# Minibinder design against a non-specific lipid-transfer protein

The target is a non-specific lipid-transfer protein from Mesangiospermae.

Target sequence: MKVVIPLVLVLLALAPRGEAQIGCGRVVSYLNPCIPYVTGSGPLGQCCGGVKGLYGAAKTTADRQSVCGCLKNLAQAYSAYIGKAASLPRQCGVSIPYAISPSTDCSKVK

Starting binder sequence: SNNSSFDKEEFRKLREEILSLLPEEHKDPAREFFKMLEEGHENGEMSPEEVIDDLKFYLEIVKAEIKKAQ

A model of the two together, with the target as the first chain:
């Protein structure tokens, strides 16, 4: 009997690892157009499309917690721009249930 | 397959060019951005082309900022 490893097939079906889980690479790819606005060198431009795309792609609690963790790390790295960066969800009409901050507790994100 | 061997030299060259153009206080944010892109490729989340295109876009942002500072 050449049964493909059932555990692997079940995991792929129940936890779509390549498409449903959003990692930090995808997060920064969505937010790359926001750099000019956050740094003061340009307008919002395509930034809000990226912000909306990112939050629309985060469909599960696990996705939203993953995005939260990535944004927390970015907030630490971009701390000089945190005021503008933290205002982006509101400016782009996106509602998120947590603050973008180095101190955010992402385990509480629903 | 070994397609995971995207052109690491091009990735490194783009990173180095971006860092060389940034003021010191902006280098750590850029390094975090690069780390996240590299992890996305390593996990299979992002294609090599997507990573390189994102770096090229970042480089254009940095170049535009330098021109405005002059």
């Amino acid at each position: 009997m050449k049964v493909v490893i059932p555990l692997v097939l079940v995991l792929l079906a129940l936890a779509p690892r390549g498409e449903a889980q959003i990692g930090c690479g995808r997060v920064v790819s969505y937010l790359n157009p926001c750099i000019p606005y956050v740094t003061g060198s340009g307008p919002l431009g395509q930034c809000c499309g990226g912000v909306k795309g990112l939050y629309g792609a985060a469909k599960t609690t696990a996705d939203r917690q993953s995005v939260c963790g990535c944004l927390k790390n970015l907030a630490q790295a971009y701390s000089a721009y945190i005021g503008k960066a933290a205002s982006l969800p509101r400016q782009c009409g996106v509602s998120i249930p947590y603050a973008i901050s180095p101190s955010t507790d992402c385990s509480k994100v629903k | 397959s070994n397609n995971s061997s995207f052109d690491k030299e091009e990735f490194r060259k783009l990173r180095e060019e971006i860092l060389s153009l940034l003021p010191e206080e902006h280098k750590d944010p850029a390094r975090e951005f690069f780390k996240m892109l590299e992890e996305g490729h390593e996990n299979g989340e992002m294609s090599p082309e997507e990573v390189i295109d994102d770096l090229k876009f970042y480089l254009e942002i940095v170049k535009a900022e330098i021109k405005k500072a002059q």

All structures and binding effects described here come from computation, not from measurement.

## 1. Design D54S

Binder Asp54, in helix 3, lies against target Ser29 and hydrogen-bonds to it, while its backbone bonds to target Asn32. The calculation disfavors the change to serine, so the starting sequence remains the working design.

Ser54 bonds to target Asn32 but loses Ser29, and the binder shifts, separating its His26 from target Tyr81. The shorter side chain probably cannot maintain the polar contacts that set this pose.

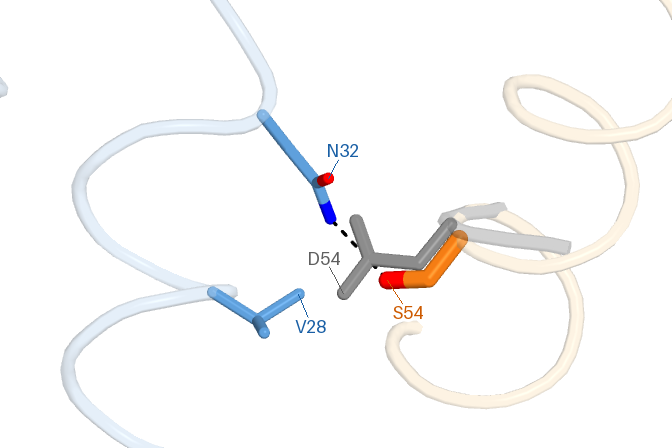
D54S near target Val28 and Asn32, with the old side chain in gray, the new one in orange and target residues in blue. Each close-up shows one of several predicted models, with close polar atoms joined by dashes; some don't hold up in repeat predictions, and the text doesn't count them.

## 2. Design P29G and F57Q

Binder Pro29, in helix 2, rests on target Ala77 and Tyr78, and binder Phe57, in helix 3, rests on target Asn32 and Pro33. This pair is favored by the calculation and becomes the working design.

Gly29 only grazes target Gln76 and Ala77, and Gln57 lies against target Ile35. The pose shifts, bringing binder Phe33 onto target Leu74, Ala77 and Tyr78, while binder His26 leaves target Tyr81 and binder Glu32 leaves target Ala77. Removing the proline may let helix 2 seat its phenylalanine on this nonpolar patch, but neither substitution can be credited alone.

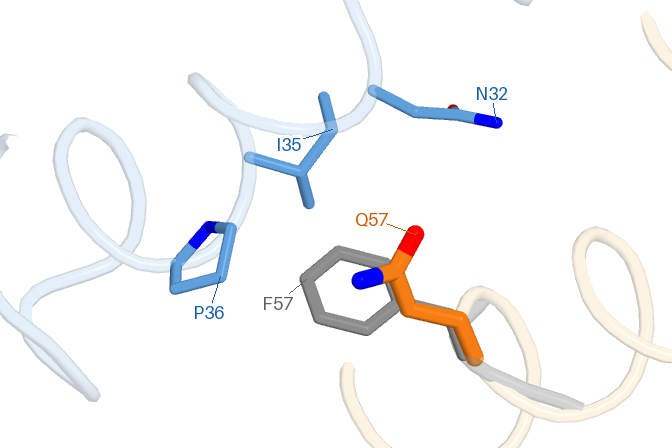
F57Q near target Asn32, Ile35 and Pro36, with the old binder overlaid on the new pose.

## 3. Design E45R and E65Q

In the working design, loop residue Glu45 sits against target Gly23, Gly25 and Arg26 and hydrogen-bonds to their backbone. Binder Glu65, in helix 3, touches and bonds to target Tyr81. The calculation strongly disfavors these substitutions, and neither is kept.

The binder can no longer be placed reliably. A carboxylate suits the exposed backbone NH groups at the start of a target helix, whereas arginine cannot accept their hydrogen bonds and may be repelled by target Arg26. The change at binder position 65 could also contribute.

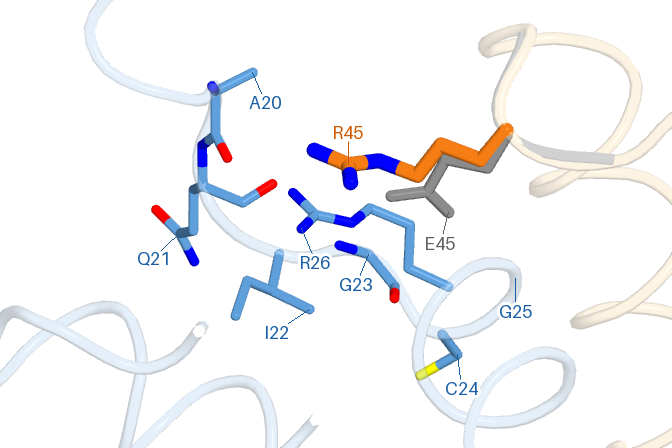
E45R overlaid on the earlier pose, beside the target stretch from Ala20 to Arg26.

## 4. Design D28E

Binder Asp28, in helix 2, makes only marginal contact with target Gln76. Glutamate is neither favored nor disfavored by the calculation, and the working design keeps aspartate.

Glu28 brushes the same glutamine just as lightly. With the charge unchanged, one extra methylene at the rim of the interface seems to matter little.

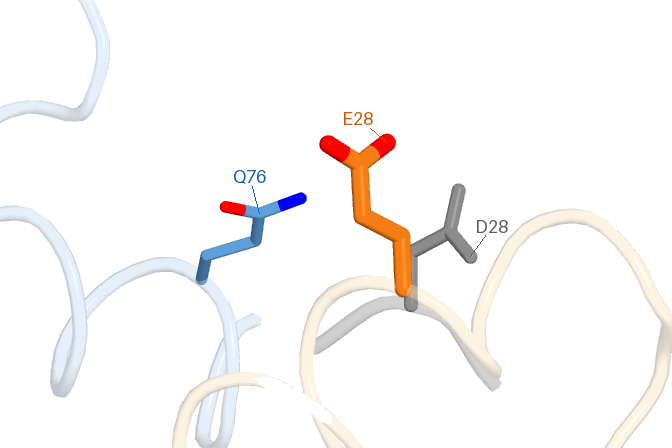
D28E beside target Gln76.

## 5. Design Q57R

Binder Gln57 leans from helix 3 onto target Ile35. With arginine there, the calculation shows no clear preference, so Gln57 stays.

Arg57 also lies against target Ile35. Both side chains have an aliphatic stem that can cover an isoleucine, which may explain why the charge at the tip makes little difference.

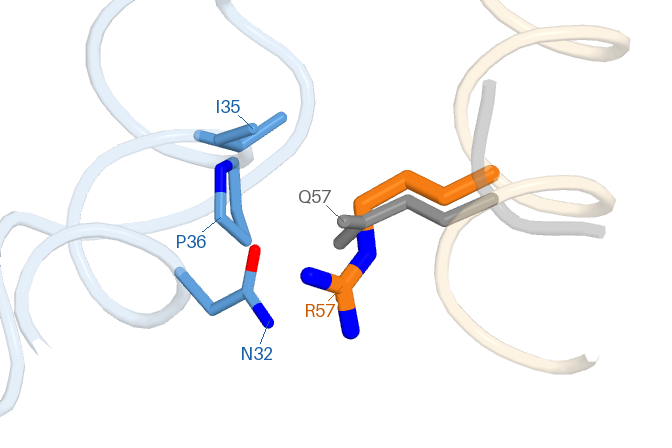
Q57R with target Asn32, Ile35 and Pro36.

## 6. Design E32L and E45N

Binder Glu32, in helix 2, just reaches target Asn73, while binder Glu45 bonds to the backbone of target Gly23, Gly25 and Arg26. Together the substitutions are strongly disfavored, leaving the working design unchanged.

No dependable pose emerges. Asparagine is shorter than glutamate and uncharged, so it would be expected to hold that backbone less well, although an effect of the leucine cannot be excluded.

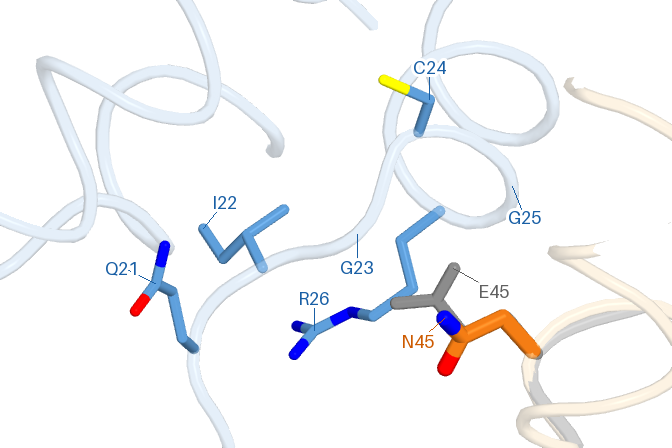
E45N overlaid on the earlier pose, beside the target stretch from Gln21 to Arg26.

## 7. Design H26K and M36Q

Both positions are in binder helix 2. His26 skims target Ser79, and Met36 nestles among target Cys24, Cys70, Asn73 and Leu74. The calculation heavily disfavors this design, which is set aside.

Its position on the target is uncertain. Glutamine is close to methionine in size, but burying a polar amide in a largely nonpolar pocket is probably costly. The part played by the lysine is unresolved.

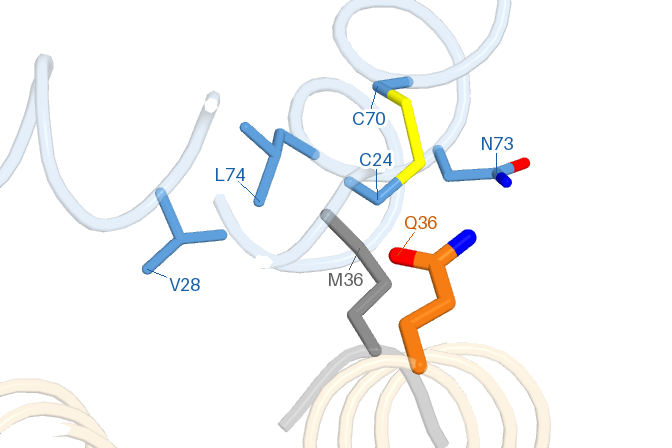
M36Q among target Cys24, Val28, Cys70, Asn73 and Leu74.

## 8. Design E50L and E65V

In binder helix 3, Glu50 lightly contacts target Ser29, and Glu65 lies against target Tyr81 and hydrogen-bonds to it. The pair is disfavored by a wide margin, so both glutamates remain.

The calculation finds no trustworthy arrangement of the complex. Valine cannot make the side-chain bond to the tyrosine and is a poorer helix former. Either could matter, as could the loss of two negative charges.

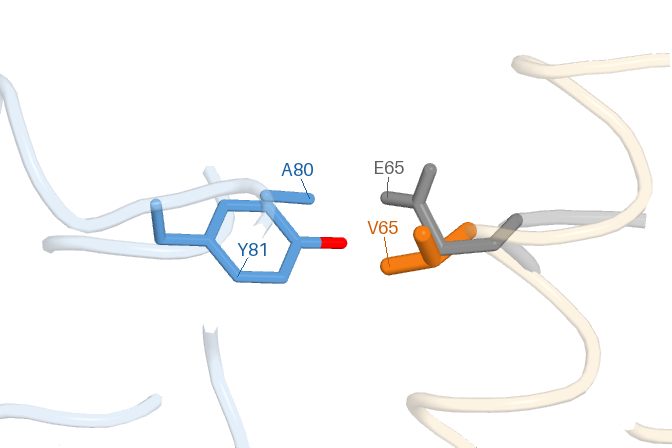
E65V overlaid on the earlier pose, near target Ala80 and Tyr81.

## 9. Design Y58F

Binder Tyr58, in helix 3, sits against target Ala77 and Tyr78 and hydrogen-bonds to the backbone of that alanine. Phenylalanine is strongly disfavored by the calculation and is not adopted.

Phe58 still meets target Tyr78, but the bond and the contact with target Ala77 are gone, and binder Phe33 loses target Tyr78. Since only a hydroxyl is removed, its hydrogen bond probably holds this aromatic cluster in place.

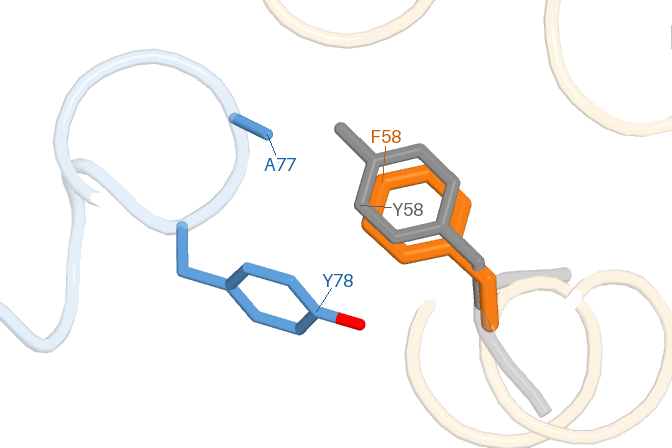
Y58F beside target Ala77 and Tyr78.

## 10. Design Y58G

Glycine replaces the same binder tyrosine, which contacts target Ala77 and Tyr78. The calculation sharply disfavors the substitution, and Tyr58 is retained.

No pose can be assigned with confidence. Glycine offers neither ring nor hydroxyl, and its flexibility may also loosen helix 3.

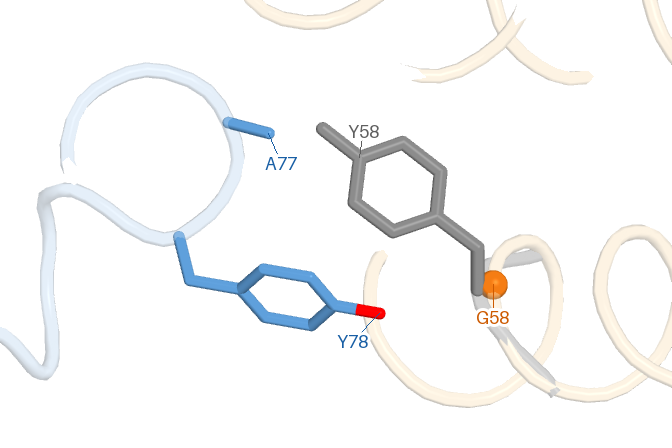
Y58G overlaid on the earlier pose, beside target Ala77 and Tyr78.

## 11. Design G29Y and E50T

Binder Gly29, in helix 2, is at the limit of contact with target Gln76 and Ala77, as is binder Glu50, in helix 3, with target Ser29. This combination is strongly disfavored, and the working design stands.

Tyr29 rests on target Gln76, and Thr50 grazes target Asn32. Binder Met46 gains contact with target Val28, and binder Ile61 with target Tyr78. These added contacts do not explain the result. A bulky ring may fit poorly at position 29, or the branched threonine may weaken its helix.

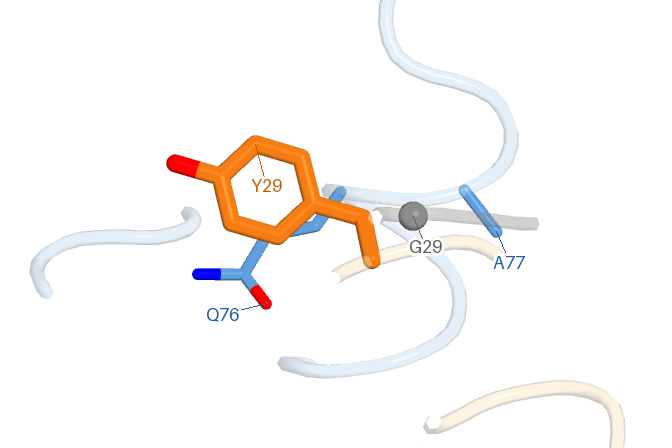
G29Y beside target Gln76 and Ala77.

## 12. Design Y58H

Histidine takes the place of binder Tyr58, which bonds to the backbone of target Ala77 and touches target Tyr78. The calculation greatly disfavors it, so the tyrosine stays.

His58 instead bonds to target Asn32 and contacts target Ile35. As the pose shifts, binder Phe33 leaves target Leu74, Ala77 and Tyr78 for Val28, and binder His26 regains target Tyr81. Histidine is probably too short to stand in for the tyrosine hydroxyl, consistent with the phenylalanine and glycine results.

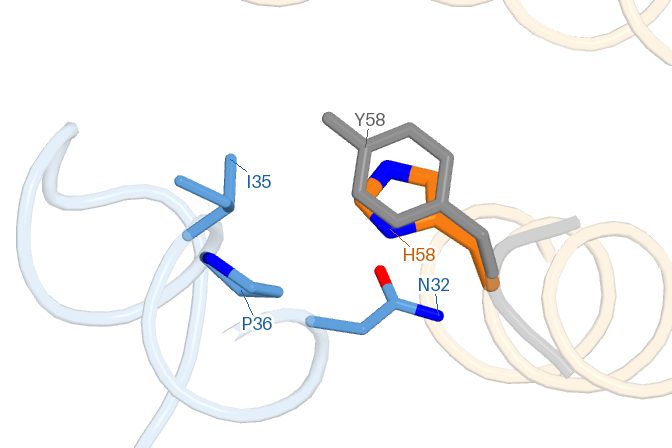
Y58H near target Asn32, Ile35 and Pro36, with the old binder overlaid on the new pose.

## 13. Design E32S and F33V

In binder helix 2, Glu32 faintly touches target Asn73, and Phe33 covers target Leu74, Ala77 and Tyr78. The design is heavily disfavored by the calculation and is dropped.

In a shifted pose, Ser32 skims target Leu74 and Ala77, and Val33 meets target Val28. Binder His26 picks up target Thr39 and Tyr81, but binder Glu45 loses target Gly25, and binder Asp54 loses its bond to target Asn32. Valine is likely too small for the patch that phenylalanine covers, though the serine may share responsibility.

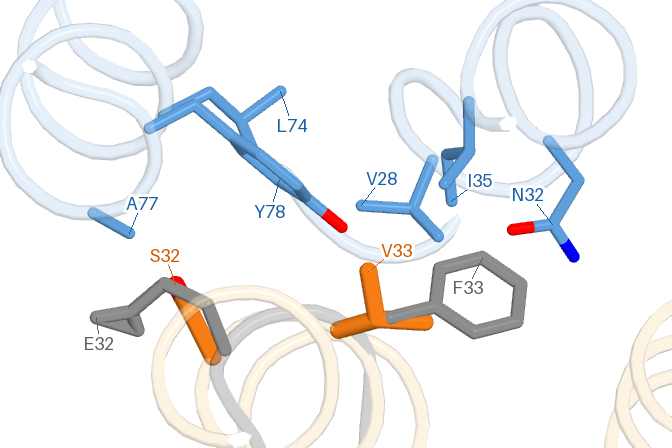
F33V and E32S near target Val28, Asn32, Ile35, Leu74, Ala77 and Tyr78, with the old binder overlaid on the new pose.

## 14. Design E45D and I61R

Binder Glu45 bonds from its loop to the backbone of target Gly23, Gly25 and Arg26. Binder Ile61, in helix 3, lies against target Thr39 and Tyr81. The calculation strongly disfavors the pair, and neither substitution carries forward.

The binder adopts a different pose, with Asp45 just brushing target Ser103, Asp105 and Lys108, and Arg61 touching and bonding to target Ser79. Aspartate may fall short of the original backbone site, or arginine may disrupt the packing at position 61.

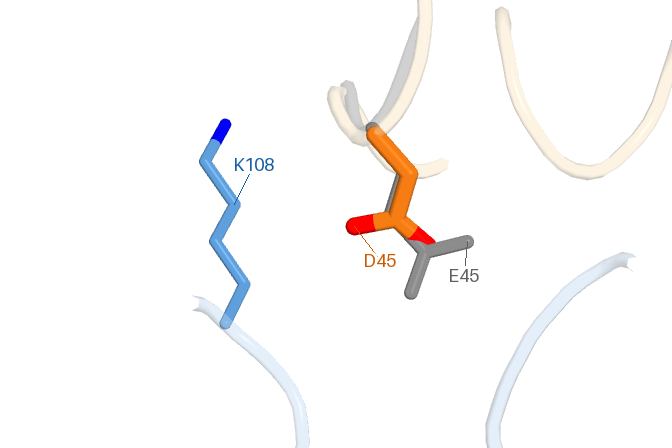
E45D near target Lys108, with the old binder overlaid on the new pose.

## 15. Design E32K

Binder Glu32, in helix 2, has only a glancing contact with target Asn73. Lysine is favored by the calculation and joins P29G and F57Q in the working design.

Lys32 lies along target Asn73 and Gln76 and hydrogen-bonds to the latter. Binder Asp28 also gains a bond to target Gln76, and binder Glu50 one to target Ser29, while binder Met36 loses target Asn73. Lysine's reach and hydrogen-bond-donating tip probably suit this amide-rich edge, and its charge may help orient binder Asp28, one helical turn away.

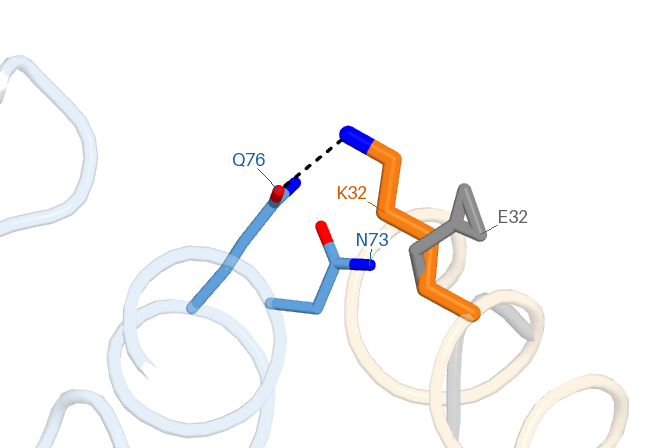
E32K beside target Asn73 and Gln76.

## 16. Design K32Y

Binder Lys32 contacts target Asn73 and Gln76 and bonds to the glutamine. Tyrosine here is disfavored by a large margin, so the lysine is kept.

Tyr32 settles on target Asn73, Leu74 and Ala77, and the pose shifts. Binder Phe33 loses target Leu74 and Ala77, and both bonds to target Gln76 disappear, although binder His26 gains target Thr39 and Tyr81. The new ring appears to compete with binder Phe33 for the same surface.

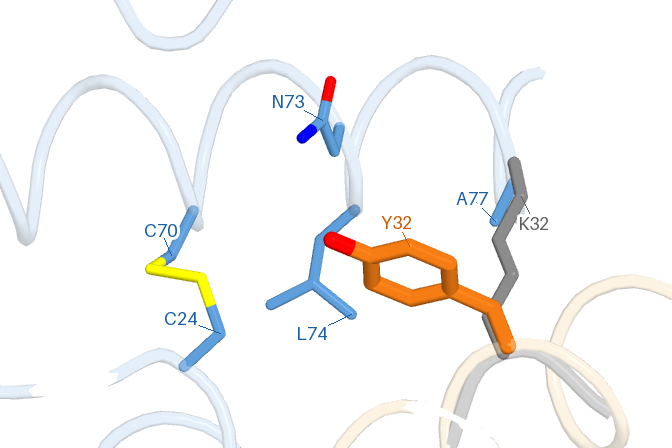
K32Y near target Cys24, Cys70, Asn73, Leu74 and Ala77, with the old binder overlaid on the new pose.

## Final design and what the predictions favor

The best design overall is design 15, which carries P29G, E32K and F57Q. The calculation strongly favors it over the start and predicts its interface with confidence.

Final binder sequence: SNNSSFDKEEFRKLREEILSLLPEEHKDGARKFFKMLEEGHENGEMSPEEVIDDLKQYLEIVKAEIKKAQ

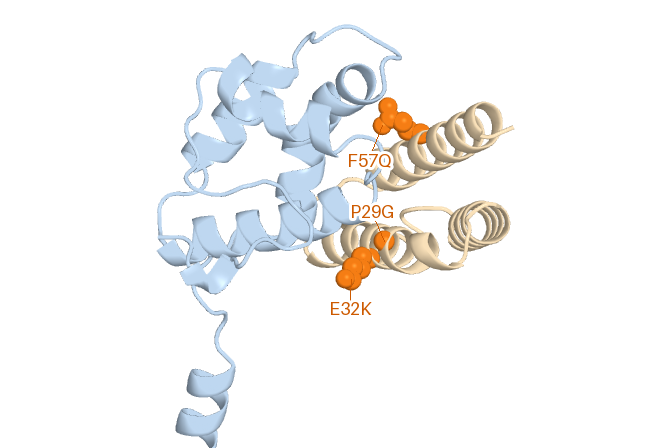
The whole final complex, with the target in pale blue, the binder in pale orange and side chains that differ from the start as orange spheres.

The predictions favor a nonpolar center, with binder Phe33 on target Leu74, Ala77 and Tyr78, and binder Met36 against target Cys24, Cys70 and Leu74. Two binder side chains bond to the target backbone: Tyr58 at Ala77, and Glu45 at Gly23, Gly25 and Arg26. The case for tyrosine is the clearest, since it rests on single substitutions. The preferences for a large aromatic at 33, a nonpolar chain at 36 and a long acidic one at 45 are inferred from paired changes.

Around this center, the predictions favor binder Lys32 reaching target Gln76, and aspartate over serine at binder position 54. Binder Ile61 and Glu65, beside target Tyr81, appear worth keeping, again on paired evidence. Binder Gly29 and Gln57 are favored together, and arginine at 57 or glutamate at 28 makes little difference in the designs tried.

The predictions argue against removing the hydroxyl of binder Tyr58 or placing a tyrosine at 32 and, less directly, against replacing Glu45 or making the center smaller or more polar. New contacts elsewhere do not make up for moving binder Phe33 off its patch.